The target is a competence protein from Gracilibacillus.

Target sequence: MYRITKKTLAITPYYDLHFQSKVVETEKEVLSTDAPLQIIQENCLHYGASYEGRKQSVRHHLPFFQKTPIPIHPAHNIYCFPTKSPRSYDCYWLFYAHIYKINAGDYDSSVIHFTNGLQLILAESFHSLQNQYDRTSICKVVFQSLE

Starting binder, a 94-residue minibinder: MSEKSEEFVEKVMETQGEAYPKELDALRYALEQGFPEKVALGAVRAVMGEVDQGLKNKKNREAVFELAAKKFEKKGLDSEAVKKLAEKVEKNYQ

Structure prediction before any mutation:
Amino acid sequence: MYRITKKTLAITPYYDLHFQSKVVETEKEVLSTDAPLQIIQENCLHYGASYEGRKQSVRHHLPFFQKTPIPIHPAHNIYCFPTKSPRSYDCYWLFYAHIYKINAGDYDSSVIHFTNGLQLILAESFHSLQNQYDRTSICKVVFQSLE
Amino acid sequence: MSEKSEEFVEKVMETQGEAYPKELDALRYALEQGFPEKVALGAVRAVMGEVDQGLKNKKNREAVFELAAKKFEKKGLDSEAVKKLAEKVEKNYQ
């Protein structure tokens, strides 16, 4: 099981017979046999509460009922958000602290610019991803005040 | 395939790295088959996800292709074209 840390930038689907995820870190990529949502769920438990419990907690404080941002480890500034429904096999998970900016790309794609210079191209619109980023910033403010 | 579409494929390759050659092949195929550029990358990624999970869970092949095609009905993609993309993706696993 991959362990989410401060070095984690993104968890992406990986279409391979043995691996299900590629995890992008600040200086390397890690392949995992677990699906992206499974990695999120196990790390939620590891850091002290279930994924469902964290999702319900966010929804208690904020009206983010779809694609809910997740505070994985607030004390270490680890917050992430899904790029689409977490149940979709092509959902990416992006880590808020490492995102420098989001730009619109060609053909209604989006370009995620990480603080270390890496980029990812997402099939989701700029408005969808910018909204998720903004929601996660609000989630971070709220949860920092509780931890 | 247009010069702009080729540049887009090249950009995806540069940002996703060498570990994604199957996605790039499927994207080129989709664009050559006339998929609208605005939906091609999303369609490829969604179809790859459905086919990958269908293979890993030994699901019925036709049901997997039908589910993939249904996801894009609202976006106006031809069902037969999406099923052909799914078949292309499946062959890339062989």
């Amino acid at each position: 099981m991959y362990r989410i840390t401060k070095k984690t930038l993104a968890i992406t689907p990986y279409y391979d017979l043995h691996f299900q995820s590629k995890v992008v870190e600040t200086e390397k990529e890690v392949l995992s046999t677990d699906a992206p949502l499974q990695i999120i769920q196990e790390n939620c438990l590891h850091y002290g509460a279930s994924y469902e419990g964290r999702k319900q907690s966010v929804r208690h404080h904020l009206p983010f009922f779809q694609k809910t941002p997740i505070p994985i480890h607030p004390a270490h500034n680890i917050y992430c958000f899904p790029t689409k429904s977490p149940r979709s096999y092509d959902c990416y998970w992006l880590f808020y602290a490492h995102i420098y900016k989001i730009n619109a790309g060609d053909y209604d794609s989006s370009v995620i610019h990480f603080t270390n210079g890496l980029q990812l191209i997402l099939a989701e619109s700029f408005h969808s991803l910018q909204n998720q980023y903004d929601r996660t910033s609000i989630c971070k403010v709220v949860f920092q005040s509780l931890e | 395939m247009s010069e702009k579409s080729e540049e887009f494929v090249e950009k995806v390759m540069e940002t996703q790295g060498e570990a994604y050659p199957k996605e790039l092949d499927a994207l080129r195929y989709a664009l050559e088959q006339g998929f609208p550029e605005k939906v091609a990358l999303g369609a490829v990624r969604a179809v790859m996800g459905e086919v990958d999970q269908g293979l890993k869970n030994k699901k019925n092949r036709e049901a997997v292709f039908e589910l993939a095609a249904k996801k894009f009905e609202k976006k106006g993609l031809d069902s037969e074209a999406v099923k052909k993309l799914a078949e292309k993706v499946e062959k890339n696993y062989q």

Every structure and binding outcome here is a prediction drawn from modelled complexes, not a measurement.

## Q16V+Y93N

The binder's Q16 hydrogen-bonds to the backbone of target I121, and its Y93 rests against target Y15, D16 and L17. Does Q16V+Y93N make this binder stickier? No, it is predicted to be far less sticky, and no reliable binding arrangement emerges. Valine's side chain cannot hydrogen-bond and asparagine lacks a ring to cover the target's loop, so either could be responsible.

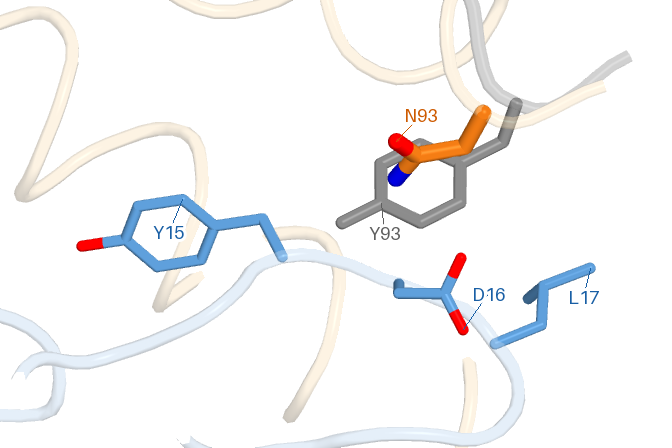
Y93N, overlaid on the earlier pose near target Y15, D16 and L17, with the old side chain gray, the new one orange and target residues blue. Dashes in these pictures mark polar contacts in a single prediction; the discussion ignores those that don't recur across predictions.

## K11H+K56E

Binder K11 hydrogen-bonds to target Q119 and leans on I121, while binder K56 bonds to the backbone of target D16 and F19. After K11H+K56E, does the binder attach better? No, the model has it attaching far less well, with no dependable placement. Glutamate cannot donate hydrogen bonds as lysine does and may be repelled by target D16, though histidine's shorter reach could also matter.

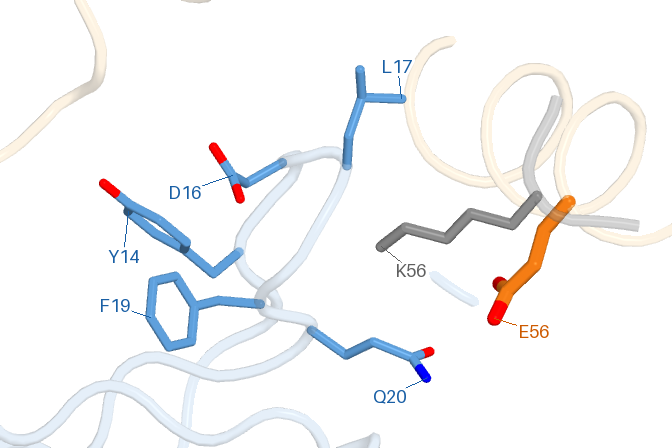
K56E, overlaid on the earlier pose near target D16, L17 and F19.

## Y20K+Y93V

Binder Y20 hydrogen-bonds to target T12 and lies against K22, and binder Y93 covers the target's Y15–L17 loop. Would Y20K+Y93V leave binding unaffected? No, predicted binding drops sharply, and the complex becomes uncertain. Both rings are gone, and a lysine beside target K22 plausibly adds repulsion.

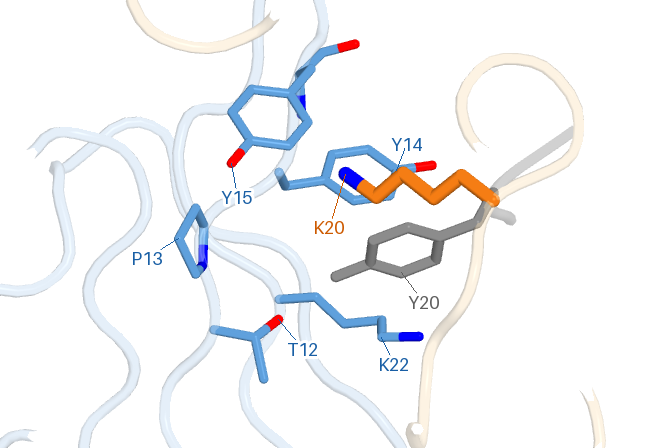
Y20K, overlaid on the earlier pose near target T12, Y14 and K22.

## Y20F+Y93W

The same tyrosines, by target T12 and Y15 respectively, can be replaced with other aromatics. Is Y20F+Y93W a tighter or a looser binder than the starting design? Much looser, by prediction, with no trustworthy pose. Phenylalanine lacks the hydroxyl to bond with target T12, and tryptophan may be too bulky. Keeping both positions aromatic is apparently not enough.

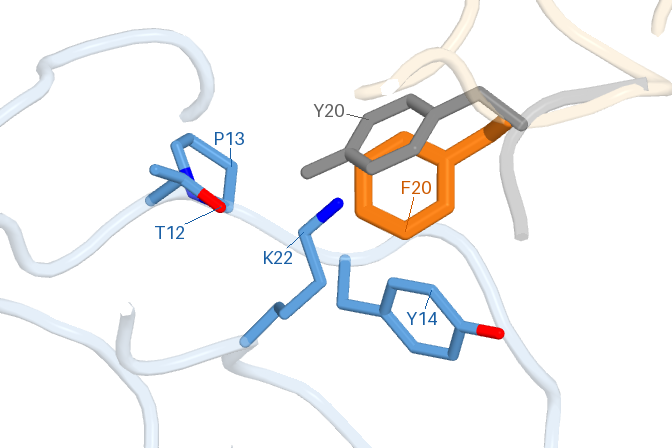
Y20F, overlaid on the earlier pose near target T12, Y14 and K22.

## Q16M+E37V

Binder Q16 bonds to the backbone of target I121, and binder E37 sits in a loop against target Y107. Could Q16M+E37V boost affinity? No, computed affinity falls steeply, and the binder finds no convincing position. Methionine, like valine before it, gives up the amide that bonds to the target's strand. That may be the cost, although E37V could contribute.

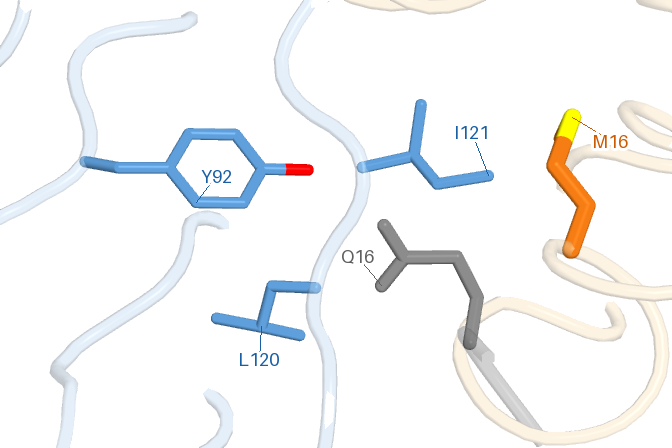
Q16M, overlaid on the earlier pose near target Y92, L120 and I121.

## E37D+R45K

Binder E37 touches target Y107, while R45, in the binder's third helix, hydrogen-bonds with target Y15 and the backbone of I121. Does E37D+R45K make the binder stickier? Yes, it is predicted to be stickier, and this design becomes the current lead.

D37 adds a hydrogen bond to target Y107, and K45 now bonds to target Y92 and touches A123. The binder's K4 also gains a bond to target Y107, while its Q53 loses one to Q20. Both mutations keep their charge on a smaller side chain, which may let the surfaces settle together better.

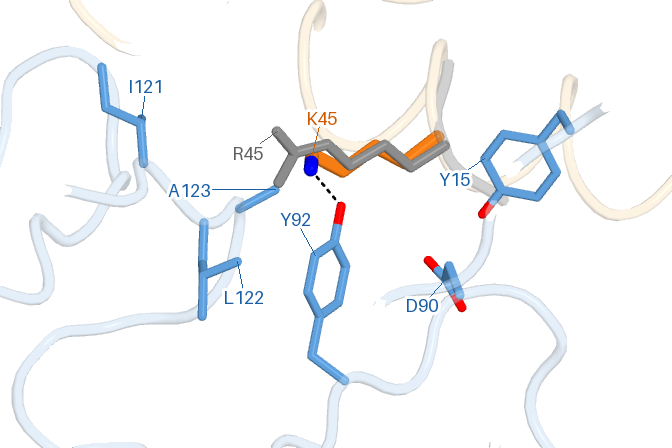
R45K among target Y15, Y92, I121 and A123.

## Q53V+K59I

Binder Q53 rests on target Y89, which binder K59 only grazes. With Q53V+K59I, does the binder attach better? No, it is expected to attach far less well than the current lead. V53 still meets target Y89, while I59 makes no lasting contact. These small differences do not explain the drop, though valine's poor fit in helices might contribute.

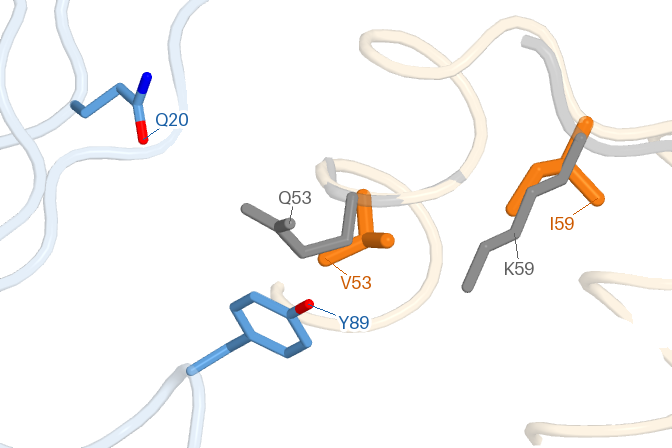
Q53V+K59I near target Q20 and Y89.

## D37S+E50L

Binder D37 hydrogen-bonds to target Y107, and binder E50 lies against target Y89. Is it true that D37S+E50L leaves binding unchanged? No, predicted binding rises, and both mutations carry forward into a new lead.

S37 still touches target Y107 without the hydrogen bond, L50 sits on target Y89, and binder K22 loses a bond to the backbone of target Y15. Leucine probably suits an aromatic face better than a charged glutamate does, but serine may share the credit.

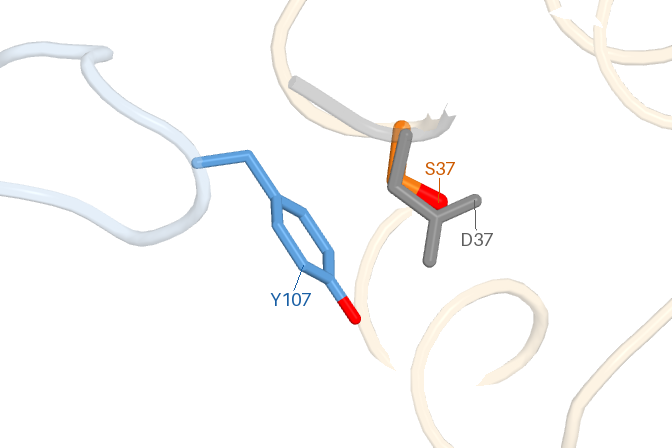
D37S beside target Y107.

## L41V+A46V

In the binder's third helix, L41 contacts target A123 and A46 just brushes target D90. Relative to the current lead, is L41V+A46V tighter or looser? The prediction is far looser. V41 scarcely reaches target S109, V46 only skims Y89, and the binder's first helix shifts its contacts around target I121. Shortening residue 41 probably leaves a gap, and these β-branched residues may also weaken the helix.

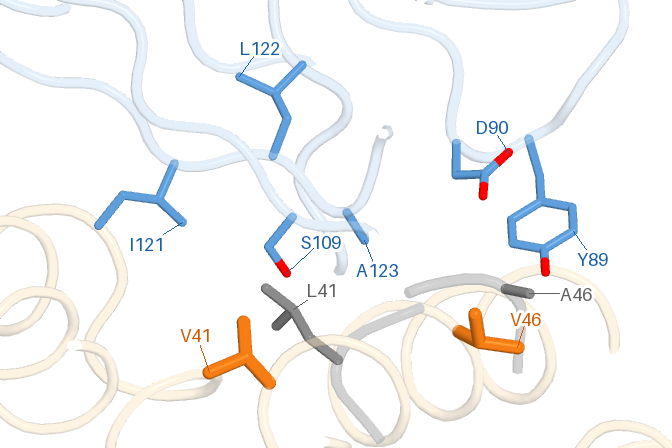
L41V+A46V near target Y89, D90, S109 and A123.

## Y20Q+A46T

In the current lead, binder Y20 bonds to target T12 and lies against Y14 and K22, while binder A46 is at the edge of target D90. Could Y20Q+A46T raise affinity? No, modelled affinity is much lower.

Q20 of the binder bonds to the backbone of target P13 and touches Y14, but the T12 contact goes, as does the bond from binder A19 to target K22. T46 still hardly meets target D90. A new hydrogen bond seemingly cannot replace a well-seated ring, though threonine may also strain the helix.

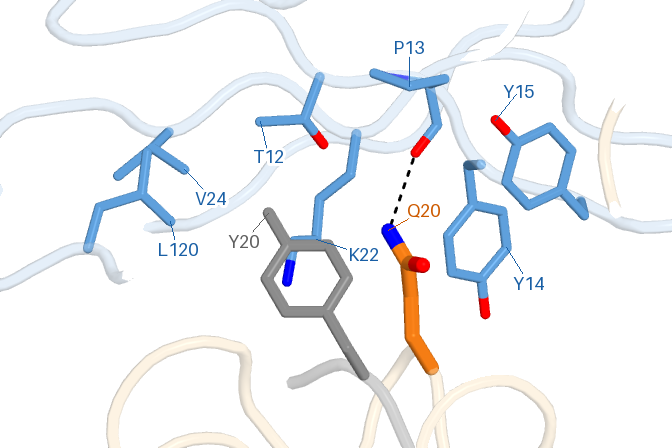
Y20Q near target T12, P13, Y14 and K22.

## Y20H+K45I

Binder Y20 bonds to target T12, and binder K45 to target Y92. Does Y20H+K45I give a stickier binder? No, a far less sticky one is predicted. H20 makes only glancing contact with tyrosine's former neighbours, and I45 lies against target D90 with no bond to Y92. Histidine is probably too short, and a nonpolar group is a poor partner for aspartate.

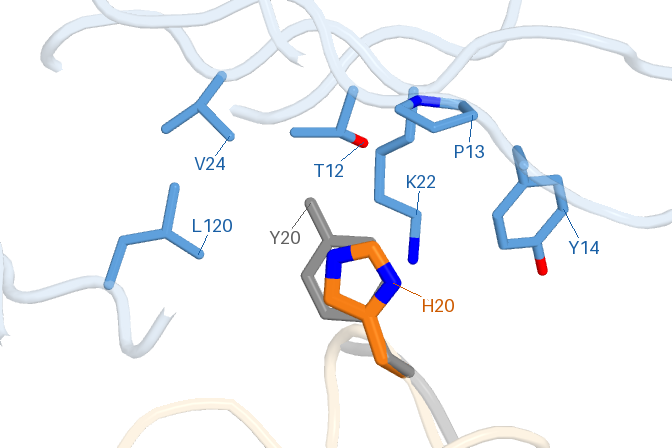
Y20H near target T12, P13, Y14 and K22.

## Y20S+M48Y

Binder Y20 spans target T12, Y14 and K22, and binder M48 rests on target Y15. Does attachment improve after Y20S+M48Y? No, computed attachment is far weaker, with no credible complex. Serine keeps a hydroxyl but lacks the ring that holds it out toward the target, and Y48 may crowd target Y15.

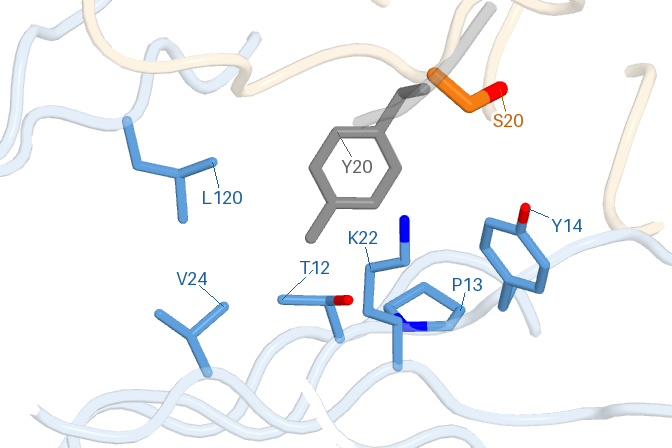
Y20S, overlaid on the earlier pose near target T12, Y14 and K22.

## L41Y+Q53F

Binder L41 touches target A123, and binder Q53 touches target Y89. Would binding be indifferent to L41Y+Q53F? No, it is predicted to rise, and this design takes over as the current lead.

Y41 spreads across target S109, I121, L122 and A123 and hydrogen-bonds to the backbone of I121, while F53 lies against target Y89. Elsewhere, binder S5 bonds to target Y107, and binder K22 regains its bond to target Y15. Tyrosine seems to fill space that leucine and valine leave open, and phenylalanine offers ring-to-ring contact, but their shares cannot be separated.

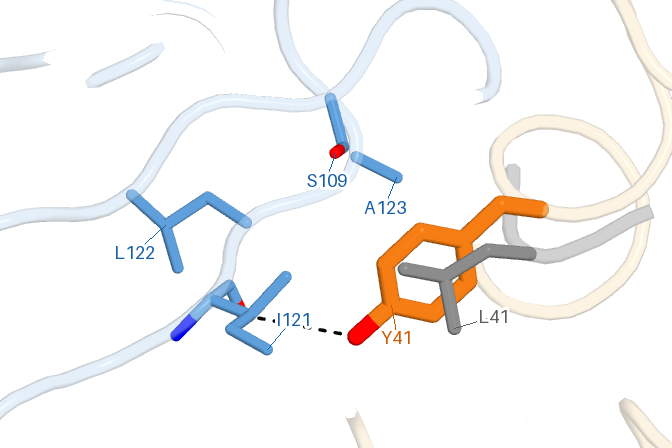
L41Y against target S109, I121, L122 and A123.

## M48V+G49W

Binder M48 leans on target Y15, and binder G49 lightly meets target Y15 and Y89. Is M48V+G49W tighter or looser than the current lead? Far looser in the model, which cannot place it with confidence. Tryptophan may not fit where glycine lets the helix approach the target's rings, and valine lacks methionine's flexible reach.

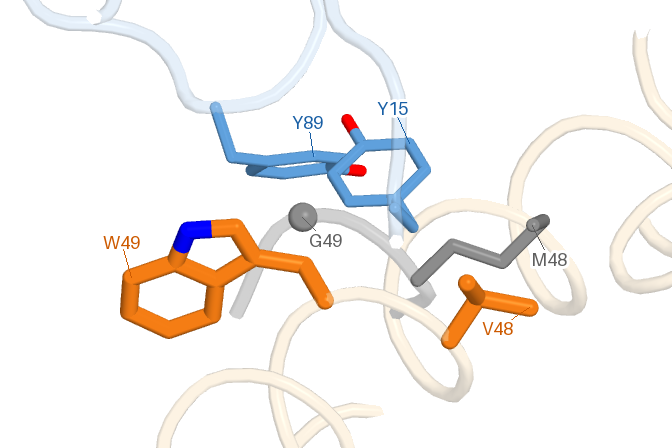
M48V+G49W near target Y15 and Y89.

## K11R+F53L

Binder K11 now rests on target I121, and binder F53 on target Y89. Might K11R+F53L boost affinity? No, predicted affinity falls, though less steeply than in the earlier losses. R11 trades its contact with target I121 for a salt bridge to D106, and L53 stays on target Y89. An exposed salt bridge may be worth less than the packing given up by arginine, leucine or both.

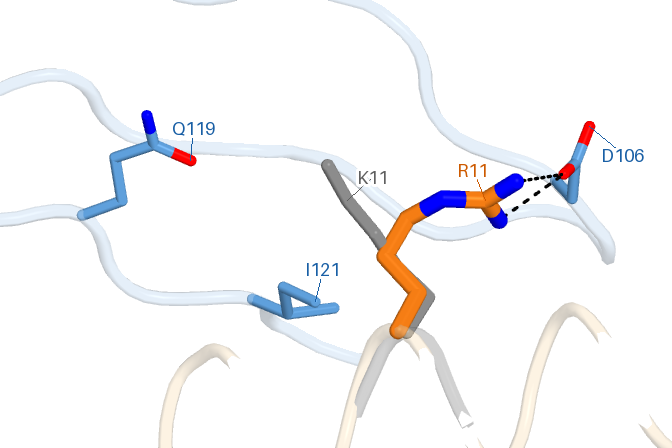
K11R near target D106, Q119 and I121.

## L31K+G49A

L31, in the binder's second helix, contacts target Y107, and binder G49 sits just off target Y15 and Y89. Does L31K+G49A make the binder stickier? No, it is expected to be much less sticky.

K31 keeps no steady hold on the target, A49 presses on target Y15, Y89 and D90, and binder Y41 loses touch with target S109. Even a methyl group may wedge the helix away, which would fit the tryptophan result, but losing leucine could equally explain the drop.

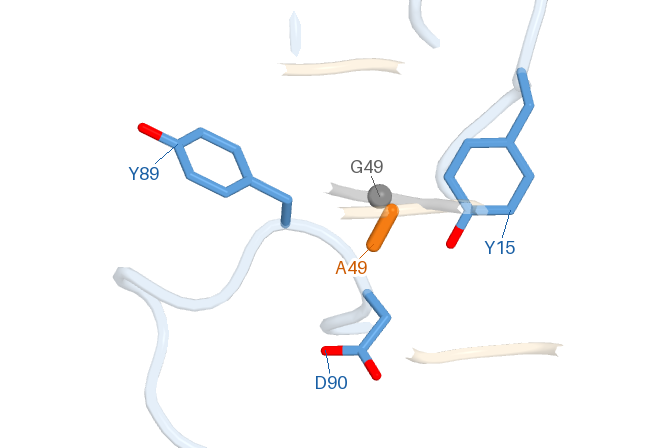
G49A among target Y15, Y89 and D90.

## What the target wants

The best design overall comes from the L41Y+Q53F step and carries E37S+L41Y+R45K+E50L+Q53F. It is predicted to bind far better than the starting binder, with a confidently modelled interface.

Final sequence: MSEKSEEFVEKVMETQGEAYPKELDALRYALEQGFPSKVAYGAVKAVMGLVDFGLKNKKNREAVFELAAKKFEKKGLDSEAVKKLAEKVEKNYQ

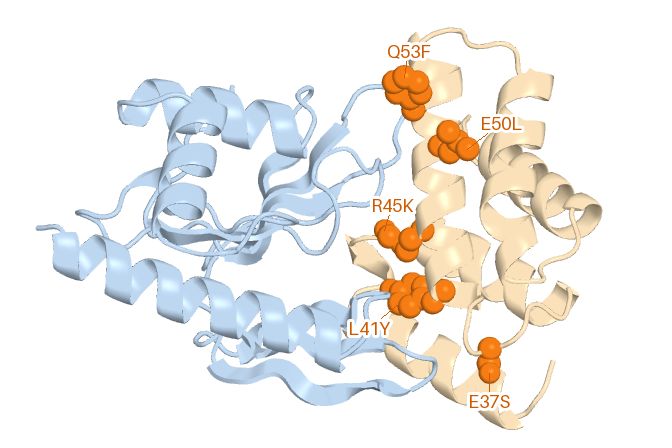
The final complex, with the target pale blue, the binder pale orange and the side chains that differ from the start as orange spheres.

Mutations always came in pairs, so each single preference is an inference. Along the target's I121 strand, the predictions favor side chains that both pack and hydrogen-bond to the backbone: glutamine at binder position 16 and tyrosine at 41, with K11 and T15 alongside. Against target Y89 they favor leucine at 50 and phenylalanine at 53, with lysine at 45 reaching target Y92. Around target Y107, the binder keeps F8 and L31, with a small polar residue at 37.

Target T12, Y14 and K22 appear to want tyrosine at binder position 20, since every design that replaces it fares far worse. The target's loop from Y15 to F19 is held by binder M48, Y93 and the hydrogen-bond donor K56, while glycine at 49 seems to leave room for a close approach.

The predictions argue against adding bulk at binder position 49, putting a negative charge at 56, stripping the hydrogen-bonding groups from 16, 20 or 45, and introducing β-branched residues into the third helix.